Antibody Fv substitutions against a Lactobacillaceae DNA alkylation repair enzyme

The target is a DNA alkylation repair enzyme from Lactobacillaceae, possibly a single domain of it. The site is largely helical, with some loop residues.

Target sequence: MRATDKWVRRVGIMLQLGWKERTDSQYLQTAILANQGDEDFFIQKAIGWALRDYSKVNPEWVRTFVANHALSALAQREGCKYL

Starting Fv: VH: EVQLQESGPSLVKPSQTLSLTCSVTGDSITSGFWSWIRKFPGNKLEYMGYINFDGSTYYHPSLKSRISITRDTSKNQHYLQLSSVTTEDTATYYCANLARFYWGEGTLVTVSA VL: DIVLTQSPATLSVTPGDSVSLSCRASQSVSSFLHWYQQKSHESPRLLIKYAKTLASGIPSRFSGSGSGTDFTLSINSVETEDFGMYFCQQANSNPSTFGGGTKLEIK

Predicted complex (target, then binder):
């Protein structure tokens, strides 16, 4: 049950991968913040990936988001890789 | 438990450089964003800037010519330097991690001849 | 910079009164608005995060509401330890900015 739940949440976080300028940043912030305190490696990796992907087209949004919201060290480093 | 503590001189003369240290315990400054905020006598709060986990910095545009934020990761400390101070820089200075809602106790710095 | 305007500047009340403090943003900050209490010679104390979420250890008489540009901090039945300064902080845009504060004082 909990493993299935986390895979659904991971899919939700990564739903917009590759959407570039069409990314809904409101959806993205909601998905990330709903999982903000989750210590699961795959959840945190998904957060990092989604942030990194979006940073390719909107680096200032990602820079602002990571500066103002708590993220795991993994998510933060992965999300900021190209910043 | 994460604790932040500011230290440095409480009195600085005009035209000198204000220098403060933030000592962090319970968390590593190589994780997250570490900020300086000041509160003026009228209770107005001003965000000054941050240093992030990889050492890169952000400075508020109004302070950009006078501010420097640095760190020493071996001591788990970060530092504020504000050059060319005037009496208008008199304030209580806080170090903080705003994303995690950590605040230091604050230190009053008075700029006076 | 996003300007946060708090009103009233001062609110004089008797213990037991219920009060509401306003924070208005010059542009939308979504739900990224936090409320702090600060007493003399103390560091800011987080009360409400993300507009509506009560911070750990904060009494349930405190609550927050709003989104976008208009936010309210409510205190149901003010207690003597509640007197002090209250300010809001937006975390939507860099630089993060703060409201001018509301002083809650005994009548």
């Amino acid at each position: 049950m909990r493993a299935t739940d986390k895979w659904v949440r991971r899919v939700g976080i990564m739903l917009q991968l590759g959407w570039k300028e069409r990314t809904d940043s409101q959806y993205l912030q909601t998905a990330i913040l709903a999982n903000q305190g989750d210590e699961d490696f795959f959840i945190q990796k998904a957060i990092g990936w989604a942030l990194r992907d979006y940073s390719k087209v909107n680096p200032e949004w990602v820079r602002t988001f990571v500066a103002n919201h708590a993220l795991s060290a993994l998510a933060q480093r992965e999300g900021c890789k190209y910043l | 438990e994460v604790q932040l503590q500011e230290s440095g001189p409480s009195l600085v003369k005009p035209s000198q450089t204000l220098s403060l240290t933030c000592s962090v315990t319970g968390d590593s400054i190589t994780s997250g964003f570490w900020s300086w905020i000041r509160k003026f006598p009228g209770n107005k709060l001003e965000y000054m800037g941050y240093i992030n986990f990889d050492g890169s910095t952000y400075y508020h545009p109004s302070l950009k010519s006078r501010i420097s934020i640095t760190r020493d990761t071996s001591k788990n400390q970060h530092y504020l330097q504000l050059s060319s101070v005037t009496t208008e820089d008199t304030a209580t200075y806080y170090c903080a991690n705003l994303a995690r809602f950590y605040w230091g106790e604050g230190t009053l710095v008075t700029v006076s001849a | 910079d996003i300007v946060l305007t708090q009103s009233p500047a001062t609110l004089s009340v008797t213990p037991g009164d219920s009060v509401s403090l306003s924070c208005r943003a010059s542009q939308s900050v979504s739900s990224f608005l936090h409320w702090y209490q600060q007493k003399s010679h103390e560091s800011p104390r987080l009360l409400i995060k993300y507009a509506k979420t009560l911070a750990s250890g904060i009494p349930s008489r405190f609550s927050g509401s709003g989104s976008g540009t208009d936010f309210t901090l409510s205190i149901n039945s003010v207690e003597t330890e509640d007197f002090g300064m209250y300010f809001c902080q937006q975390a939507n845009s860099n630089p993060s900015t703060f409201g001018g504060g509301t002083k809650l004082e005994i009548k």

Numbering is sequential along each chain. Antibody residues are labelled heavy or light, and unlabelled residues are the target's. The site includes Gln26, Gln29, Leu33 and Gln36, along with much of the stretch from Thr64 to Cys80. Every structure and binding effect described here is a computational prediction, not a measurement. Each variant is built on and compared with the working design, initially the starting Fv.

The first variant is light Phe32→His/light Asn94→Ser. The phenylalanine lies against Gln29, Leu33 and His69, while the asparagine touches Thr64 and hydrogen-bonds to Asn68. Predicted affinity is much lower. No reliable pose emerges, so the cost cannot be assigned to either substitution.

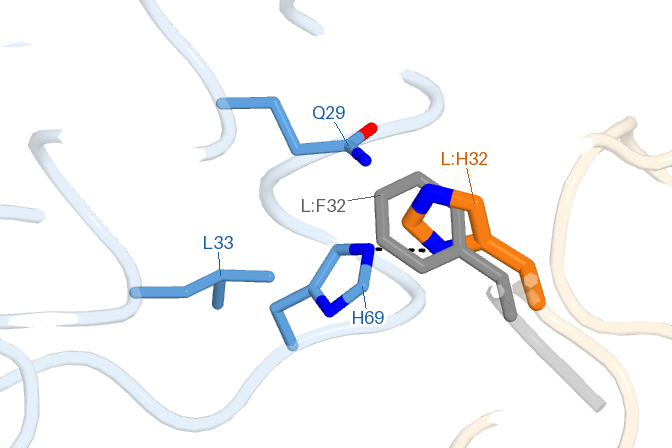
Light Phe32→His with Gln29, Leu33 and His69, showing the old side chain in gray, the new in orange and target residues in blue. The close-ups each come from a single predicted structure, whose polar contacts are dashed; the discussion ignores those that don't recur across predictions.

Heavy Phe33→Trp/light Tyr50→Ser changes two aromatics. The first rests on Val66, Ala67 and Gln76; the second covers Leu33 and His69 and hydrogen-bonds to the latter. Computed binding goes down sharply, and the placement is uncertain. Tryptophan may be too bulky, or serine too short to replace the tyrosine.

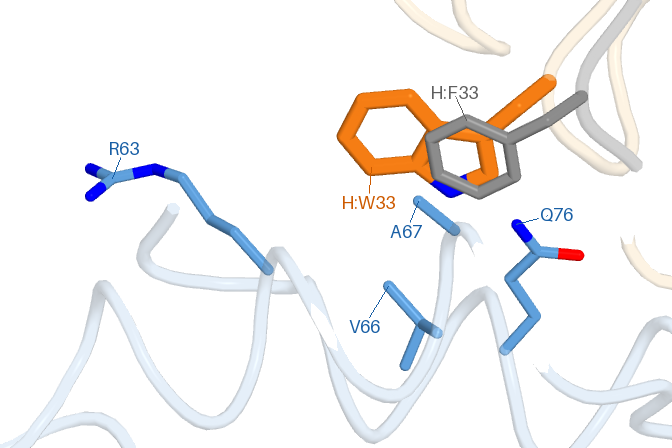
Heavy Phe33→Trp with Arg63, Val66, Ala67 and Gln76.

In heavy Gly32→Tyr/light Asn92→Ser, the glycine's backbone hydrogen-bonds to Gln76 and the asparagine grazes Thr64. The variant comes out level in the prediction. Both new residues make only glancing contact, and the backbone of heavy Ser31 now bonds to Gln76, perhaps compensating.

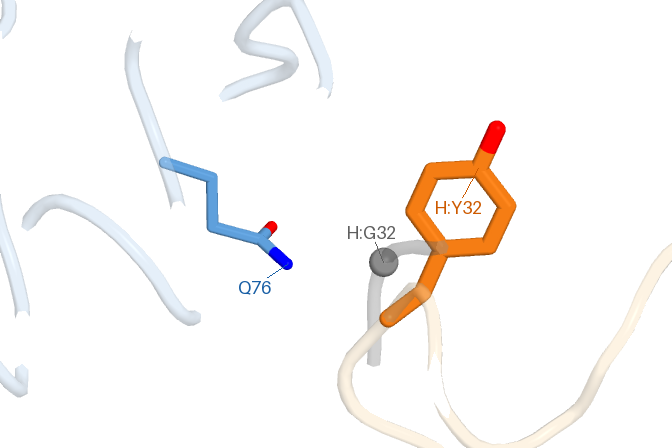
Heavy Gly32→Tyr with Gln76.

Heavy Ala99→Val/light Tyr50→Pro alters the CDR-H3 alanine against Asn68 and His69 and the tyrosine over Leu33 and His69. The pair is predicted to be very harmful. With no dependable pose, plausible causes are crowding by the branched valine and loss of the tyrosine's ring and hydroxyl.

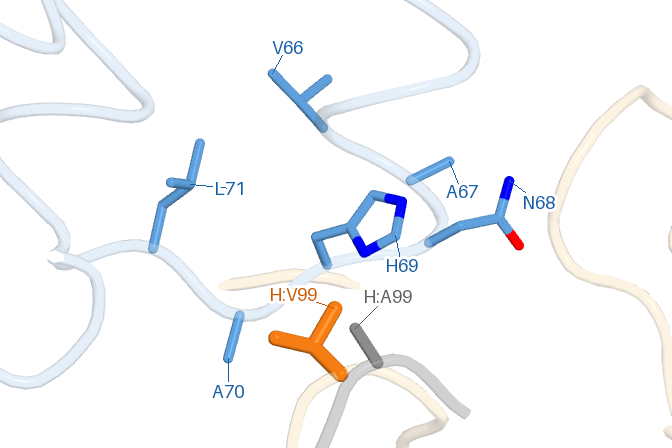
Heavy Ala99→Val, overlaid on the earlier pose, with target residues Val66 through Leu71.

Light Asn92→Leu/light Ser93→Thr replaces two CDR-L3 residues that only brush Thr64. Predicted affinity is lower. The model cannot place the variant confidently, and such marginal contacts do not explain the loss.

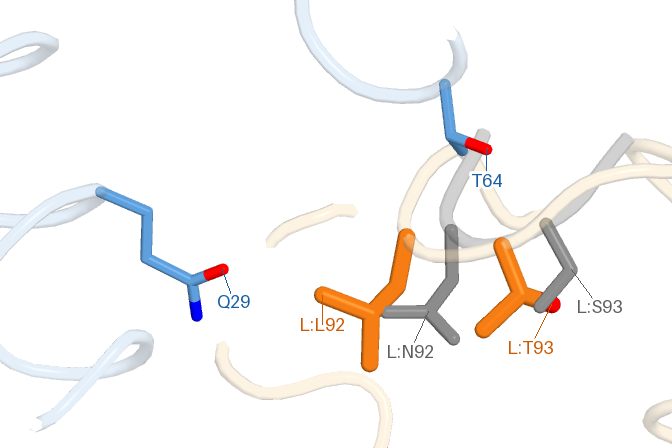
Light Asn92→Leu/light Ser93→Thr with Gln29 and Thr64.

Heavy Tyr50→Glu/heavy Phe53→Leu acts on CDR-H2, where the tyrosine meets Ala67 and the phenylalanine spans Gln76, Arg77 and Cys80. This variant comes out far behind in the prediction, without a settled pose. A carboxylate probably suits Ala67's methyl group poorly, and leucine offers less flat surface than a ring.

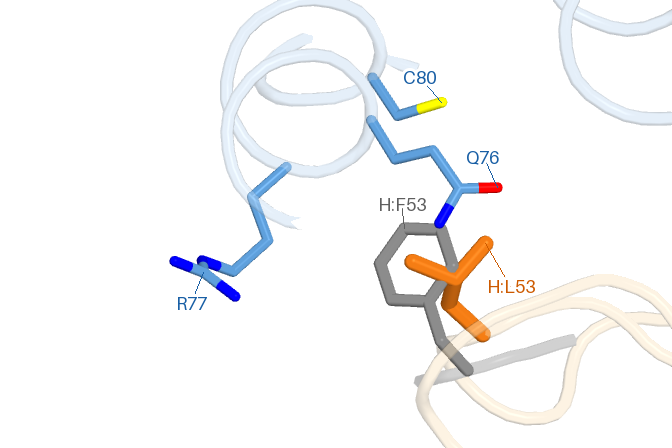
Heavy Phe53→Leu with Gln76, Arg77 and Cys80.

Light Tyr50→Asn/light Asn94→Asp changes the hydrogen-bond partners of His69 and Asn68, respectively. It is expected to hurt badly, and yields no trustworthy pose. Asparagine may not cover Leu33 as the ring does, while aspartate trades an amide's hydrogen-bond donor for a charge.

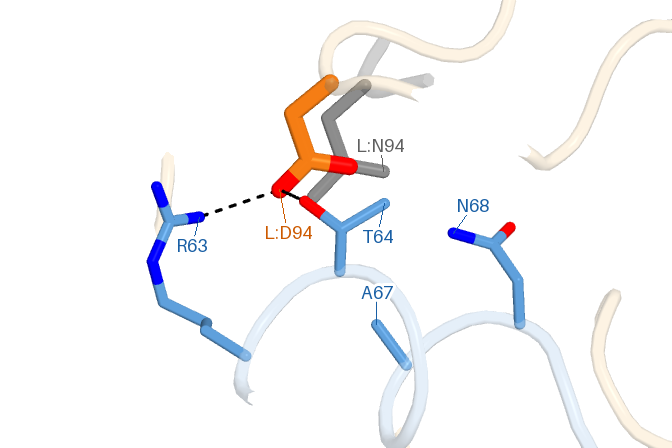
Light Asn94→Asp with Arg63, Thr64, Ala67 and Asn68.

In heavy Ala99→Pro/light Ser96→Thr, the alanine sits against Asn68 and His69 and the serine just reaches Asn68. Computed binding goes up, and this becomes the working design. Proline keeps the alanine's contacts and adds Ala70, while threonine remains peripheral. The compact ring may fill space and stiffen CDR-H3, though its effect is not isolated.

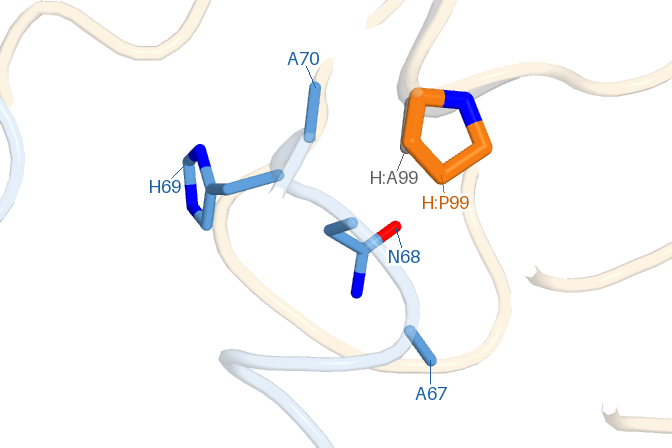
Heavy Ala99→Pro with Ala67, Asn68, His69 and Ala70.

Heavy Pro99→Ile/light Asn94→Gln exchanges that proline, lying along Asn68, His69 and Ala70, and lengthens the amide at Thr64 and Asn68. Predicted affinity is far lower, with no clear pose. Like valine, isoleucine branches close to the backbone and may fit poorly here.

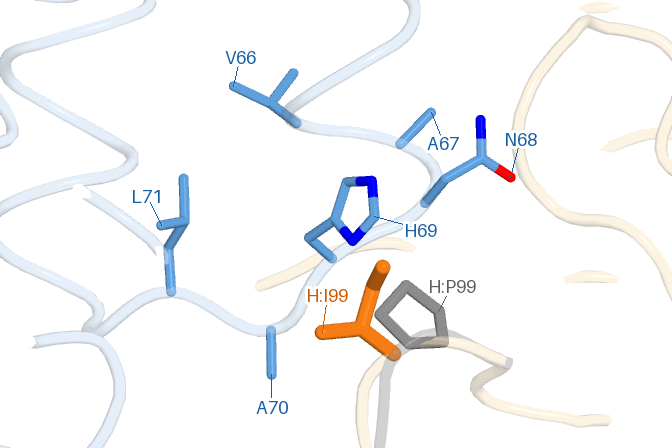
Heavy Pro99→Ile, overlaid on the earlier pose, with target residues Val66 through Leu71.

Heavy Tyr50→Asn/light Asn94→Tyr swaps residue types between the position facing Ala67 and the one facing Thr64 and Asn68. The swap is predicted to be very harmful. No firm pose is found; Ala67 may lose its cover, or the new ring may crowd the helix.

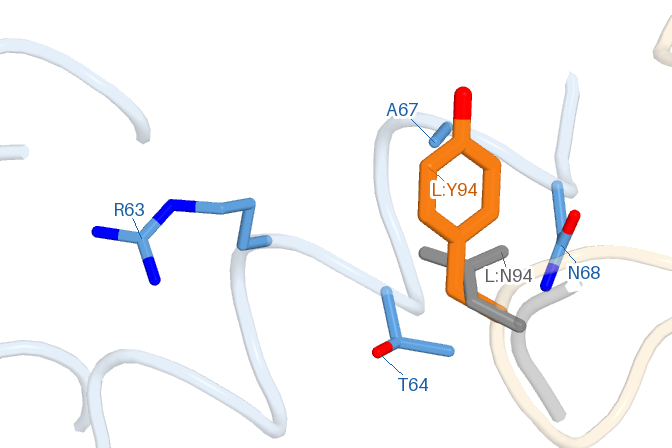
Light Asn94→Tyr with Arg63, Thr64, Ala67 and Asn68.

Heavy Gly32→Leu/light Phe32→Thr replaces the glycine bonded to Gln76 and the ring over Gln29, Leu33 and His69. It is predicted to be harmless, though no gain, and is not kept. Leucine skims Gln76, and threonine retains only His69. Hydrogen bonds gained from light Ser30 to Gln26 and from the light Ala91 backbone to Asn68 may offset the lost packing.

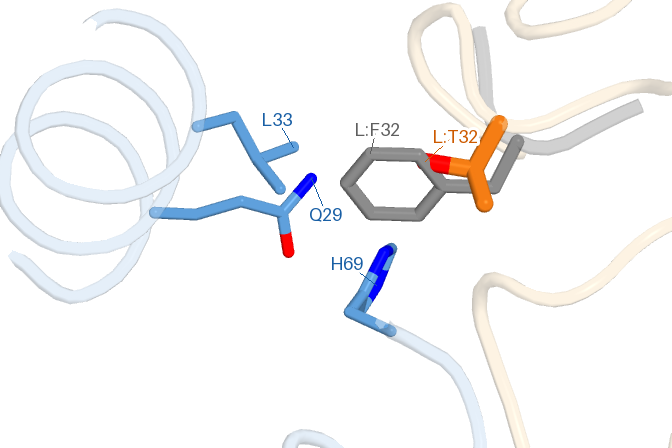
Light Phe32→Thr with Gln29, Leu33 and His69.

In heavy Arg100→Leu/light Asn94→Tyr, the arginine lies on Ala70 and hydrogen-bonds to the Leu71 backbone, and the asparagine contacts Thr64 and Asn68. Computed binding goes down steeply, leaving the pose unresolved. Leucine's side chain cannot make the arginine's bond, but the tyrosine could equally be responsible.

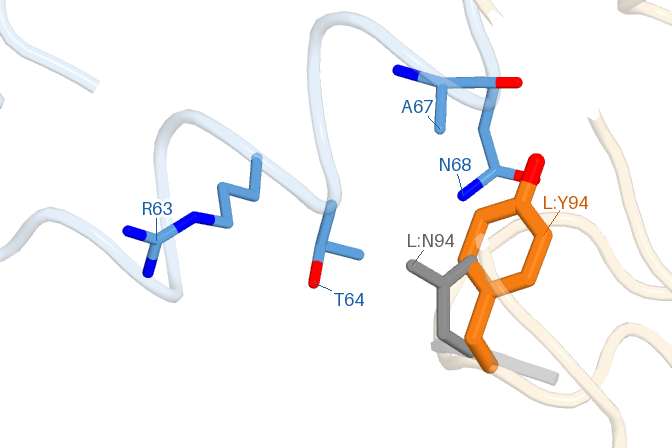
Light Asn94→Tyr, overlaid on the earlier pose, with Arg63, Thr64, Ala67 and Asn68.

Heavy Ser31→Thr/light Thr96→Glu involves fringe residues, the serine near Ala73 and Gln76 and the threonine near Asn68. The variant comes out well behind in the prediction and lacks a reliable pose. The old contacts explain little, although burying glutamate's charge could be costly.

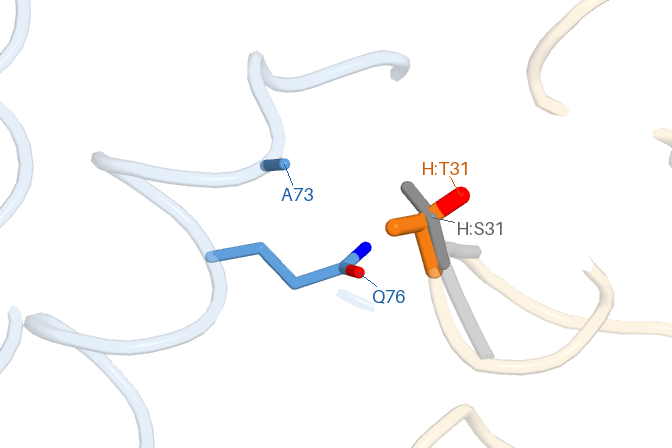
Heavy Ser31→Thr, overlaid on the earlier pose, with Ala73 and Gln76.

Heavy Phe33→Asn/light Phe32→Gln puts amides in place of the rings on Val66 and Ala67 and on Gln29, Leu33 and His69. Predicted affinity is about the same, so the working design stands. Asparagine keeps Ala67, while glutamine both touches and hydrogen-bonds to Gln29 and His69. Polar bonds apparently can make up for some nonpolar contact.

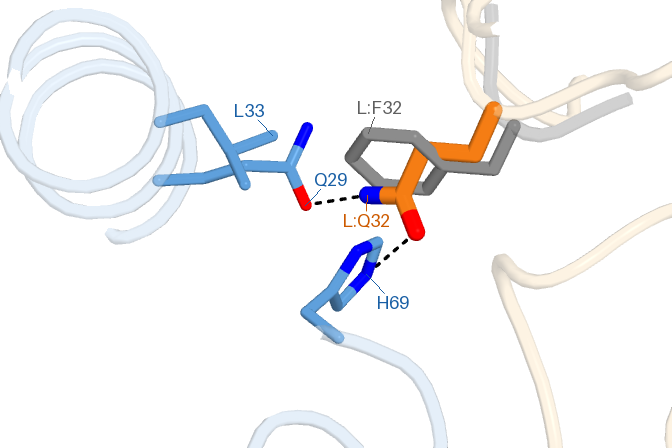
Light Phe32→Gln with Gln29, Leu33 and His69.

Heavy Pro99→Ala/light Asn94→Asp reverts the proline along Asn68, His69 and Ala70 and charges the residue bonded to Asn68. This is expected to hurt greatly, and no convincing pose appears. The starting Fv docks with that alanine, so suspicion falls mainly on aspartate.

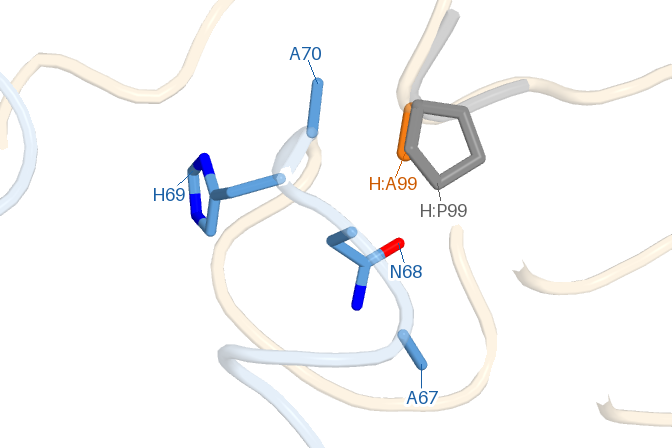
Heavy Pro99→Ala with Ala67, Asn68, His69 and Ala70.

Light Phe32→Leu/light Ala91→Tyr changes the ring over Gln29, Leu33 and His69 and the alanine against Asn68. Computed binding goes down markedly, with the placement in doubt. Since threonine and glutamine are tolerated at light position 32, the likelier problem is tyrosine's bulk in an alanine-sized space.

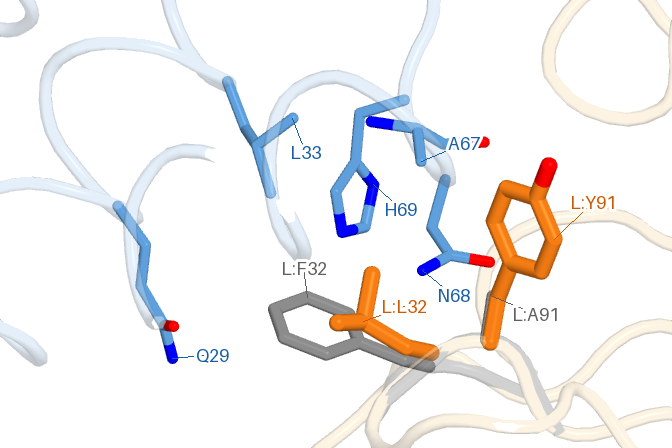
Light Phe32→Leu/light Ala91→Tyr, overlaid on the earlier pose, with Gln29, Leu33, Ala67, Asn68 and His69.

In heavy Asp54→Gly/light Asn94→Gln, the aspartate has no consistent target contact, while the asparagine touches Thr64 and bonds to Asn68. The variant comes out ahead in the prediction and becomes the working design. Glycine likewise makes no steady contact, and glutamine only grazes Arg63, Thr64 and Ala67. The light Ala91 backbone takes up a bond to Asn68, and heavy Arg100 loses its packing on Ala70. These contacts do not clearly explain the gain, but they show glutamine can be accommodated, implicating isoleucine in the earlier pairing.

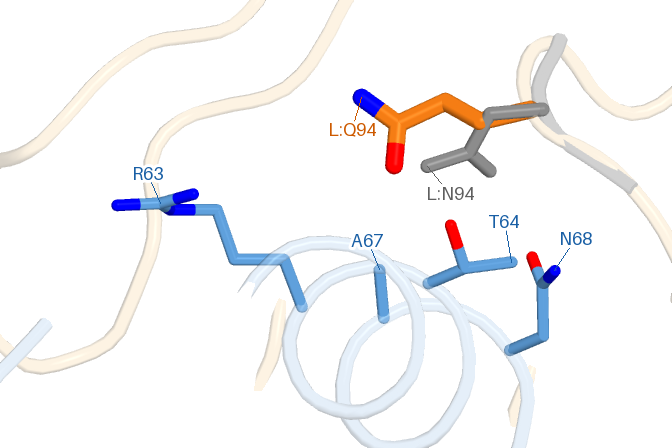
Light Asn94→Gln with Arg63, Thr64, Ala67 and Asn68.

Heavy Phe33→Tyr/light Phe32→Val adds a hydroxyl to the ring on Val66 and Ala67 and shrinks the residue over Gln29, Leu33 and His69. The pair is predicted to be helpful and is kept. Tyrosine preserves both contacts, and valine keeps only His69. Heavy Arg100 regains Ala70, light Ser30 bonds to Gln26, and light Gln94 settles against Thr64. The smaller valine may let the Fv seat better, though neither substitution is tested alone.

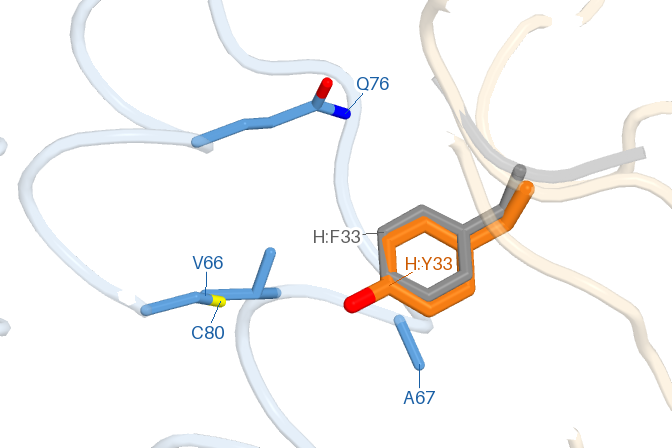
Heavy Phe33→Tyr with Val66, Ala67, Gln76 and Cys80.

The best design overall carries heavy Phe33→Tyr/heavy Asp54→Gly/heavy Ala99→Pro/light Phe32→Val/light Asn94→Gln/light Ser96→Thr. Its predicted affinity is much higher than the starting Fv's, and its modelled interface is moderately confident.

Final Fv: VH: EVQLQESGPSLVKPSQTLSLTCSVTGDSITSGYWSWIRKFPGNKLEYMGYINFGGSTYYHPSLKSRISITRDTSKNQHYLQLSSVTTEDTATYYCANLPRFYWGEGTLVTVSA VL: DIVLTQSPATLSVTPGDSVSLSCRASQSVSSVLHWYQQKSHESPRLLIKYAKTLASGIPSRFSGSGSGTDFTLSINSVETEDFGMYFCQQANSQPTTFGGGTKLEIK

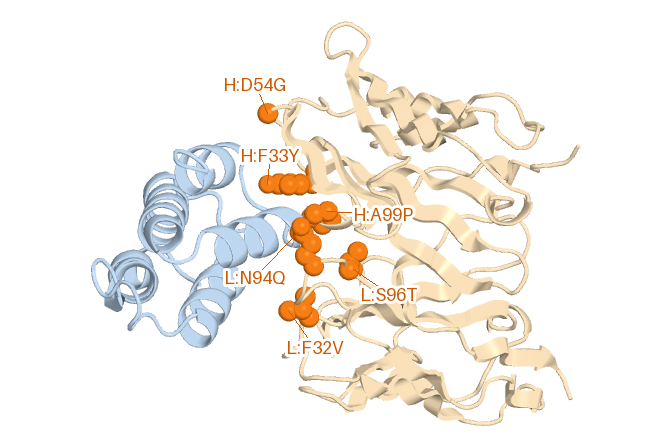
The final complex, with the target pale blue, the Fv pale orange and side chains that differ from the start as orange spheres.

For this target, the predictions favor compact residues against Asn68, His69 and Ala70, with aromatics around them. Proline at heavy 99 and alanine at light 91 fit the centre, and heavy Arg100 bonds to the Leu71 backbone. Heavy Tyr33 and heavy Tyr50 cover the nonpolar Val66 and Ala67 patch, heavy Phe53 spans Gln76, Arg77 and Cys80, and light Tyr50 lies on Leu33 and His69 while bonding to Gln36 and His69. Light 32 needs no ring and does well as valine, and light 94 suits an amide beside Thr64. Heavy Gly32 and light Ser30 supply hydrogen bonds to Gln76 and Gln26.

The predictions disfavor variants with valine or isoleucine at heavy 99, tryptophan at heavy 33, tyrosine at light 91 or 94, or an acid at light 94 or 96. They also disfavor those that remove either chain's Tyr50, heavy Phe53 or heavy Arg100. Because every substitution is tested in a pair, these single-position preferences remain inferences.